Client: Which surface does this nanobody cover? The target is a DUF3592 domain-containing protein from Enterobacteriaceae.

Target sequence: MALISWIMLKLSWLIPLAGLSFAGYVAFLTHKSNKRDANIKENGVDVEATIMEVVPDKYQRVNNKIVSVVTVKYICSGQTITSKRGIRVYVTDKDKIQMGELLRIRVNPDRPADFYYLDHENC

Starting nanobody: EVQLVESGGGLVQPGGSLRLSCAASGYTEGILLMGWYRQAPGKGREFVAAINDGGIIEYADSVKGRFTISRDNSKNTVYLQMNSLRAEDTAVYYCAAIVFDYNIFKYWGQGTQVTVSS

Backbone model:
Amino acid sequence: MALISWIMLKLSWLIPLAGLSFAGYVAFLTHKSNKRDANIKENGVDVEATIMEVVPDKYQRVNNKIVSVVTVKYICSGQTITSKRGIRVYVTDKDKIQMGELLRIRVNPDRPADFYYLDHENC
Amino acid sequence: EVQLVESGGGLVQPGGSLRLSCAASGYTEGILLMGWYRQAPGKGREFVAAINDGGIIEYADSVKGRFTISRDNSKNTVYLQMNSLRAEDTAVYYCAAIVFDYNIFKYWGQGTQVTVSS
Repeated sequence: MALISWIMLKLSWLIPLAGLSFAGYVAFLTHKSNKRDANIKENGVDVEATIMEVVPDKYQRVNNKIVSVVTVKYICSGQTITSKRGIRVYVTDKDKIQMGELLRIRVNPDRPADFYYLDHENC
Repeated sequence: EVQLVESGGGLVQPGGSLRLSCAASGYTEGILLMGWYRQAPGKGREFVAAINDGGIIEYADSVKGRFTISRDNSKNTVYLQMNSLRAEDTAVYYCAAIVFDYNIFKYWGQGTQVTVSS
């Protein structure tokens, strides 16, 4: 009886502990992403990049927006950099994320592969 | 600086085929990608196809399966093989190139007319 009660008490905390752990993990990922973007926003260098490849995300949640992973090439500090980041655009702006289109981005000069889209929603 | 010259346009019946060529000259070592756009009368310029320096290709949905982009061994000339042509493919076709120098630049050709008509 006491052992079973002790086990059920331990099990009754598993659901809220799992929920708190997941919420903490989500909060950590959000904070890490926000800190990266905030640093680029404050200290970054603005350049134009060209789209080299667009890979649509096969799992889209919002029907009026398209999510894709875009590979861009740009120049930072005399070096050619190729990097990729998710982009979210309205369906009406689909033609702005095709190969050969130019994008305005902001680049972290200390980590030139880290960048932020200036005119579009970042993922 | 890069100059682009298109050729191969003309009049063709529906269901026919044409092959467009775009030859680049000048600072061709800096070309990152080349592509094709088209503009029908009274409409905006529309993406058709592109190929980058790594051989990655993108097509517009409206031409997938009918058009094929390719390039020669020098990578200074790109081709657009247009098959199963339809009246809605009628447009001026423009070659474009993205060139890396001290910055990134986009260059356009003068265009070649493609007309699909009975």

Consultant: Mainly strands, around target T50 to V54, K73 to I75, T80 and G100, plus loop residues Q98 and M99 and helical K94. All structures and binding changes here are computed, with none observed experimentally. Numbering is sequential along each chain, without an antibody scheme. Each design mutates the template, the best nanobody so far.

Client: In CDR2, I56 rests against target E53 and I57 grazes target M99. Is I56V/I57Y a better binder?

Consultant: No, they are predicted to be on par, so the template stays. Both positions keep their contacts, suggesting some tolerance here.

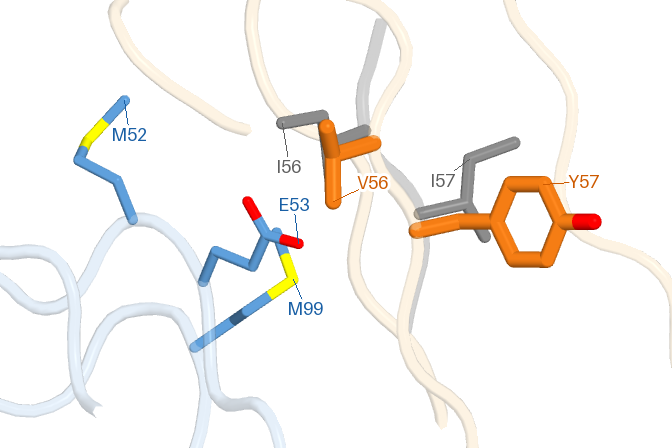
I56V/I57Y near target M52, E53 and M99, with old side chains gray, new ones orange and target residues blue. In every panel, a dashed line is a polar contact in that particular model; some don't hold up in repeat predictions, and the text doesn't count them.

Client: I98, in CDR3, lies against target T50 and G100. Should I98E go into affinity maturation?

Consultant: No, it is predicted to undermine binding. Glutamate keeps the G100 contact but trades packing against T50 for a hydrogen bond, which probably cannot repay partly burying a charge.

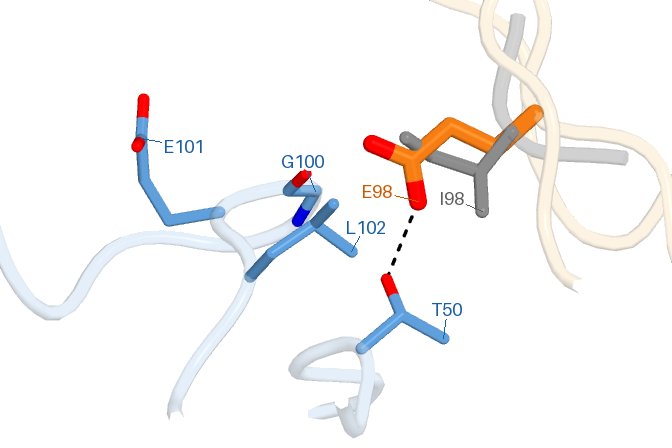
I98E beside target T50 and G100.

Client: L33, in CDR1, touches target G100, while N103, in CDR3, skims target I75. How does L33W/N103G affect recognition?

Consultant: Predicted recognition suffers badly, and no reliable complex emerges. Tryptophan may be too bulky, or glycine may loosen the loop; the two cannot be separated.

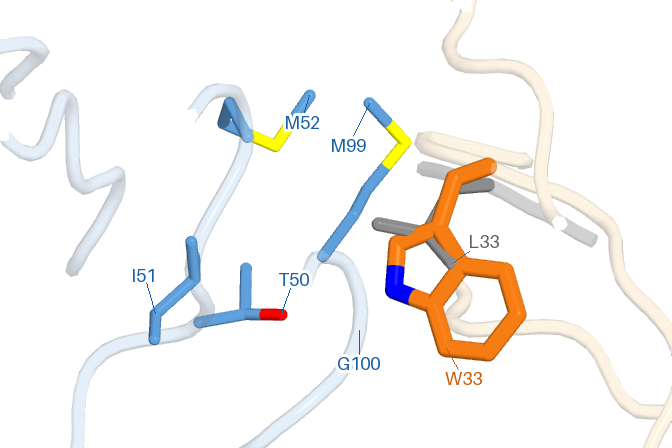
L33W near target T50, M52, M99 and G100.

Client: Is I98F, replacing the isoleucine against target T50 and G100, harmful or helpful?

Consultant: Very harmful, by prediction. Phenylalanine retains G100 but loses T50, so hydrophobicity alone seems insufficient without the shape to fit.

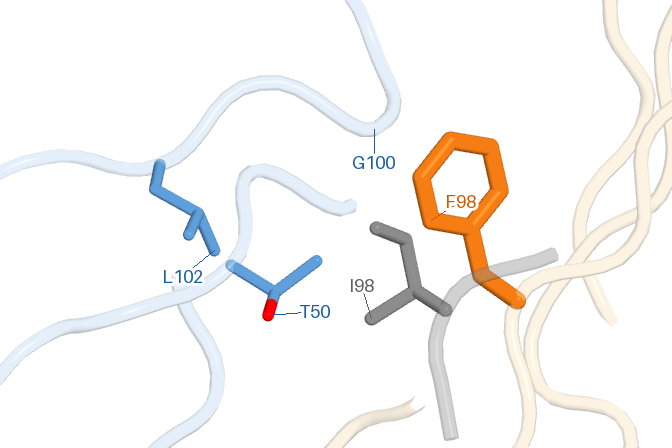
I98F beside target T50 and G100.

Client: Does L33Q, at the leucine touching target G100, make the binder stickier?

Consultant: No, it is modelled as less sticky. Glutamine hydrogen-bonds to target T50 and the backbone of I51 and G100, but those bonds may not offset stripping water from its amide.

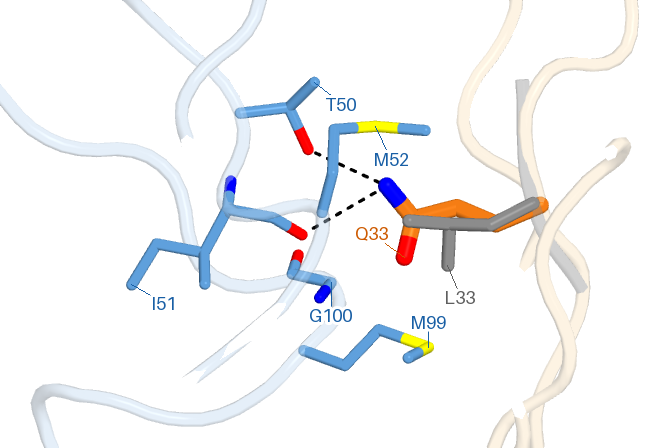
L33Q among target T50, I51 and G100.

Client: L33 meets target G100; E58, in CDR2, lies along target Q98 and M99 and hydrogen-bonds to M99's backbone. Is L33N/E58L a better binder?

Consultant: No, it is predicted to be far poorer, with no dependable binding pose. Asparagine adds polarity at 33 and leucine cannot make glutamate's side-chain hydrogen bond. Either could be responsible.

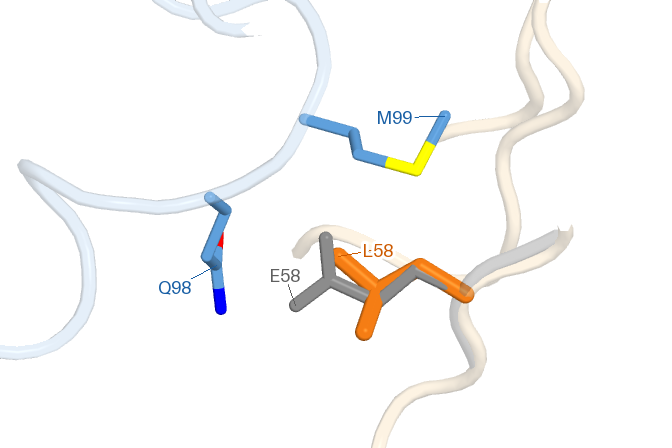
E58L near target Q98 and M99, with the variant laid onto the earlier design's pose.

Client: Should L33I, again at the contact with target G100, go into maturation?

Consultant: Yes, it is predicted to boost binding and becomes the template. Isoleucine reaches target M52 and M99 as well as G100. Branching nearer the backbone probably fits it against both methionines. Binder I56 also gains target M99, and binder I104 gains target A49.

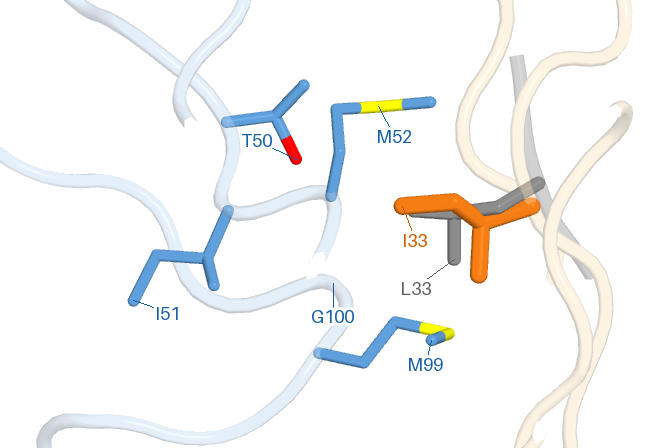
L33I among target M52, M99 and G100.

Client: I51, in CDR2, only brushes target M99. What does I51L do to recognition?

Consultant: Predicted recognition looks essentially the same, so I51 stays. Leucine is just as peripheral, which probably explains it.

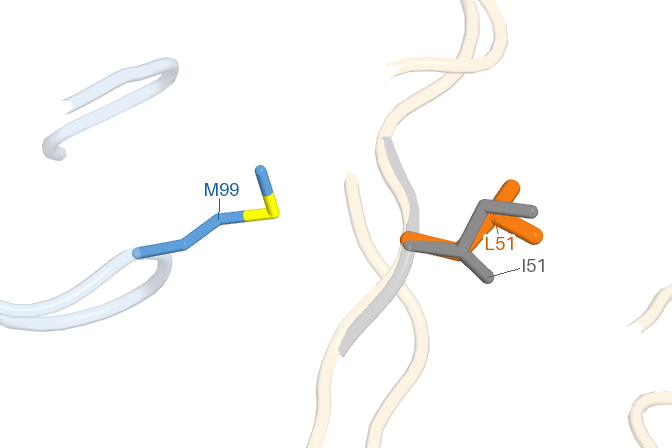
I51L near target M99.

Client: I57 grazes target M99, and F100, in CDR3, covers target Y74, I75 and T80. Is I57D/F100Y harmful or helpful?

Consultant: Harmful, the prediction suggests. Tyrosine keeps I75 and hydrogen-bonds to T80 but loses Y74, while aspartate stays marginal. Binder N52 and I104 lose packing against target M52 and A49, respectively. Either added polar group might be the cause.

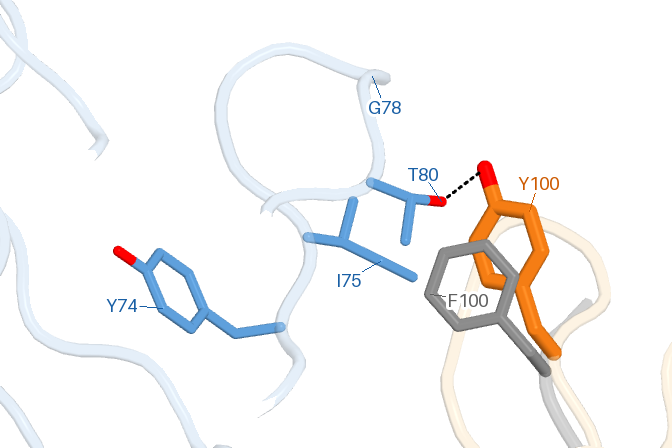
F100Y beside target Y74, I75 and T80.

Client: Does F100L, replacing that ring over target Y74, I75 and T80, make it stickier?

Consultant: Yes, it is modelled as stickier, making L33I/F100L the template. Leucine holds I75 and T80 without Y74, and binder D53 regains a salt bridge to target K73 that the starting design has. A smaller side chain may let the loop settle better.

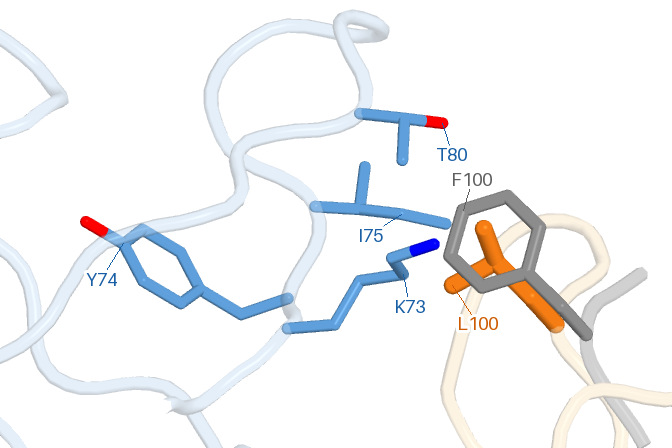
F100L beside target K73, Y74, I75 and T80.

Client: I98 still contacts target T50 and G100. Is I98T a better binder?

Consultant: No, it is predicted to match the template, which stays. Threonine, branched like isoleucine, keeps the T50 packing and hydrogen-bonds to G100's backbone, as binder K106 now does too. These gains may balance a smaller side chain and loss of the D53 salt bridge.

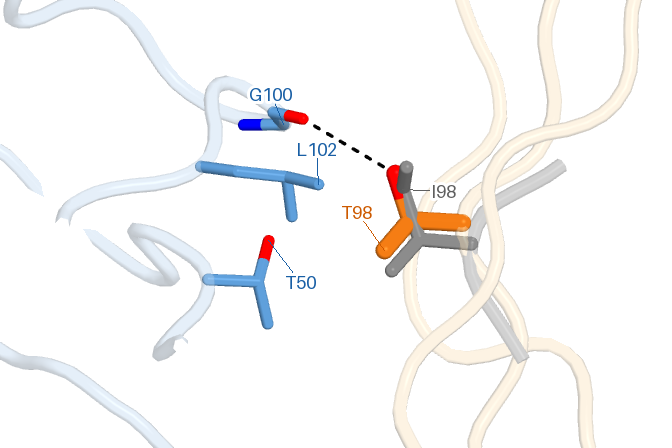
I98T beside target T50 and G100.

Client: I33 meets target M52, M99 and G100, and I98 meets target T50 and G100. Should I33L/I98L go into maturation?

Consultant: No, it is predicted to undermine binding severely. Both leucines contact only G100. The composition is identical, so shape is the likely issue, though the share due to I98L is unknown.

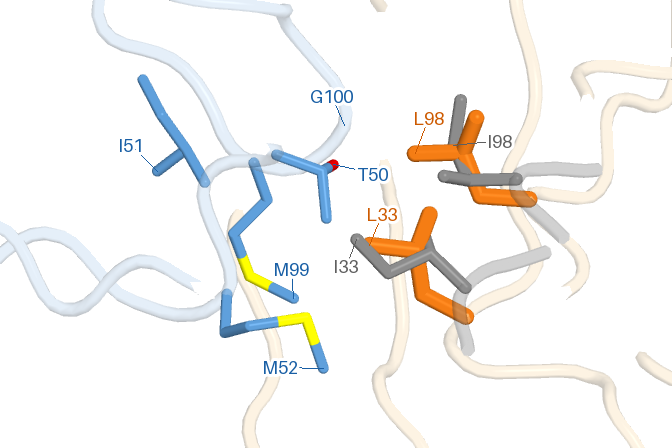
I33L/I98L near target T50, M52, M99 and G100.

Client: K106, in CDR3, lightly touches target G100 and E101. How does K106M affect recognition?

Consultant: Predicted recognition suffers greatly. Methionine only skims G100, and such faint contacts do not explain the drop. Lost attraction between lysine and the acidic E101 is one possibility.

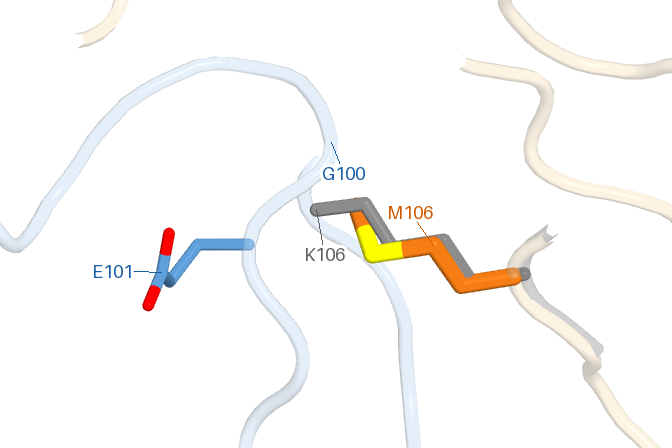
K106M near target G100 and E101.

Client: Is I33R, at the isoleucine against target M52, M99 and G100, harmful or helpful?

Consultant: Very harmful in the prediction, which yields no trustworthy pose. A long, charged side chain probably cannot fit beside the methionines.

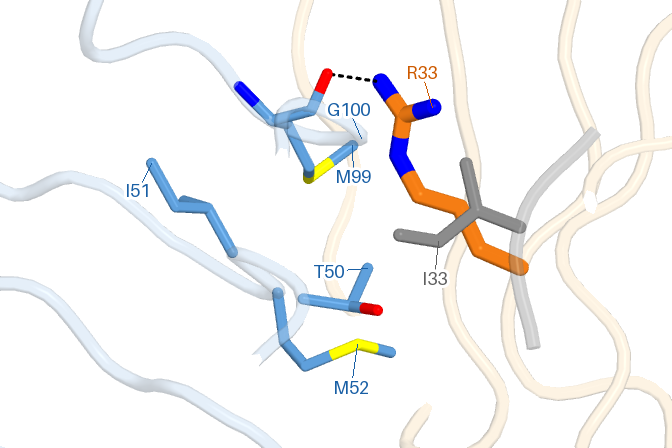
I33R near target M52, M99 and G100.

Client: D53, in CDR2, forms the salt bridge with target K73. Does D53Q make the binder stickier?

Consultant: No, it is modelled as about equally sticky, so D53 stays. Glutamine hardly reaches K73, suggesting the bridge contributes little, perhaps because water competes for both charges.

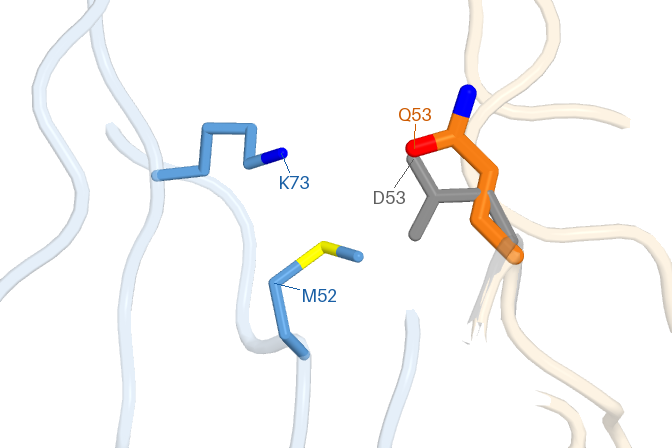
D53Q near target M52 and K73.

Client: L100 rests on target I75 and T80. Is L100T a better binder?

Consultant: No, they are predicted to be on par, and leucine stays. Threonine makes only faint contact with both, so leucine's advantage over phenylalanine may come mostly from shedding bulk.

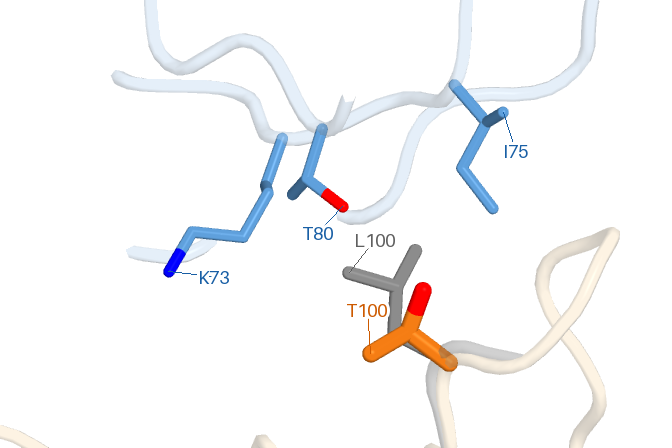
L100T near target I75 and T80.

Client: I33 contacts target M52, M99 and G100, and A50, in CDR2, sits against M99. Should I33L/A50D go into maturation?

Consultant: No, it is predicted to undermine binding sharply, leaving no credible pose. It reverses an earlier gain and puts a charge beside methionine; both may contribute.

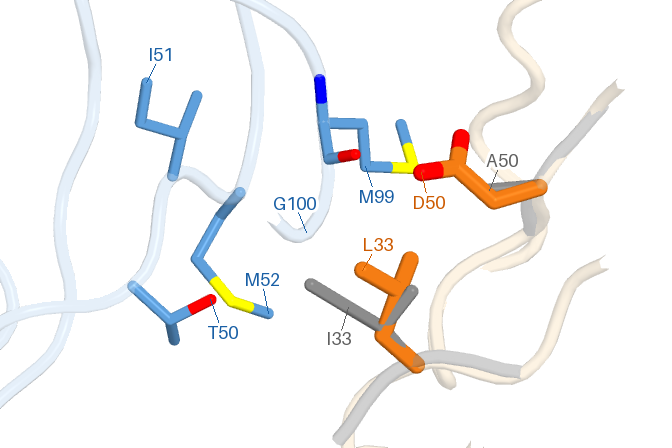
I33L/A50D near target M52, M99 and G100, with the variant laid onto the earlier design's pose.

Client: I98 lies against target T50 and G100, while Y102, in CDR3, just brushes target I75. How does I98H/Y102G affect recognition?

Consultant: Predicted recognition improves, and this becomes the template. Histidine keeps both contacts and hydrogen-bonds to G100's backbone; glycine stays peripheral. Binder I104 gains target K73, while binder I33 loses G100, N52 loses packing against M52, and D53 loses its bridge. Histidine's fit or glycine's flexibility could explain the gain, but neither is tested alone.

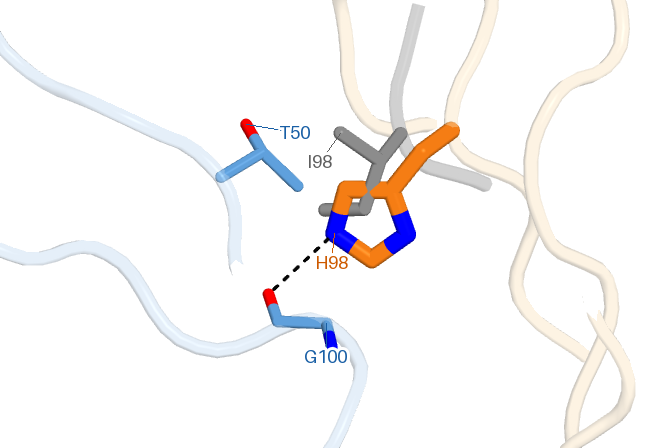
I98H beside target T50 and G100.

Client: Which design is best overall?

Consultant: L33I/I98H/F100L/Y102G, predicted to bind far better than the start, with a confidently modelled interface.

Final nanobody: EVQLVESGGGLVQPGGSLRLSCAASGYTEGILIMGWYRQAPGKGREFVAAINDGGIIEYADSVKGRFTISRDNSKNTVYLQMNSLRAEDTAVYYCAAHVLDGNIFKYWGQGTQVTVSS

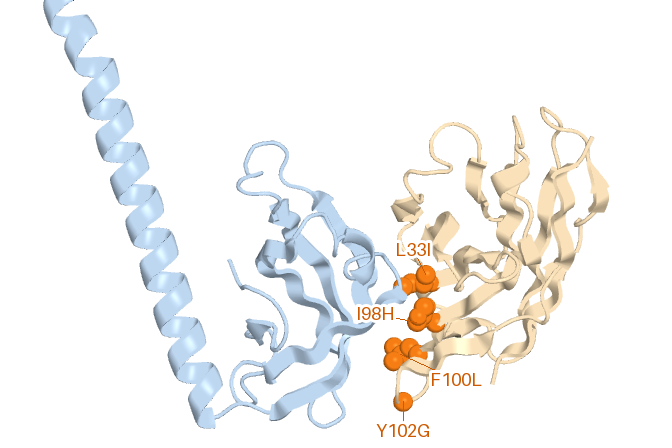
The final complex, with the target pale blue, the binder pale orange and side chains differing from the start as orange spheres.

Client: What does this target want from a binder?

Consultant: The predictions favor close-fitting contact with target M52, M99, T50 and G100. At binder 33, isoleucine does best, against both methionines. At 98, they favor an uncharged side chain that stays packed against T50: isoleucine, threonine or, alongside G102, histidine. At 100, leucine or threonine is preferred to an aromatic ring.

They also favor keeping binder K106 and, less certainly, A50 and E58, whose replacements appear only in paired mutations. Binder N52's hydrogen bond to target M52's backbone and D61's salt bridge to target K94 remain in the final design but are untested. Binder 51 and 53 appear tolerant, as do 56 and 57 for valine and tyrosine together.

Avoid polar or oversized residues at 33, glutamate or phenylalanine at 98, and assuming that an extra hydrogen bond makes up for lost packing.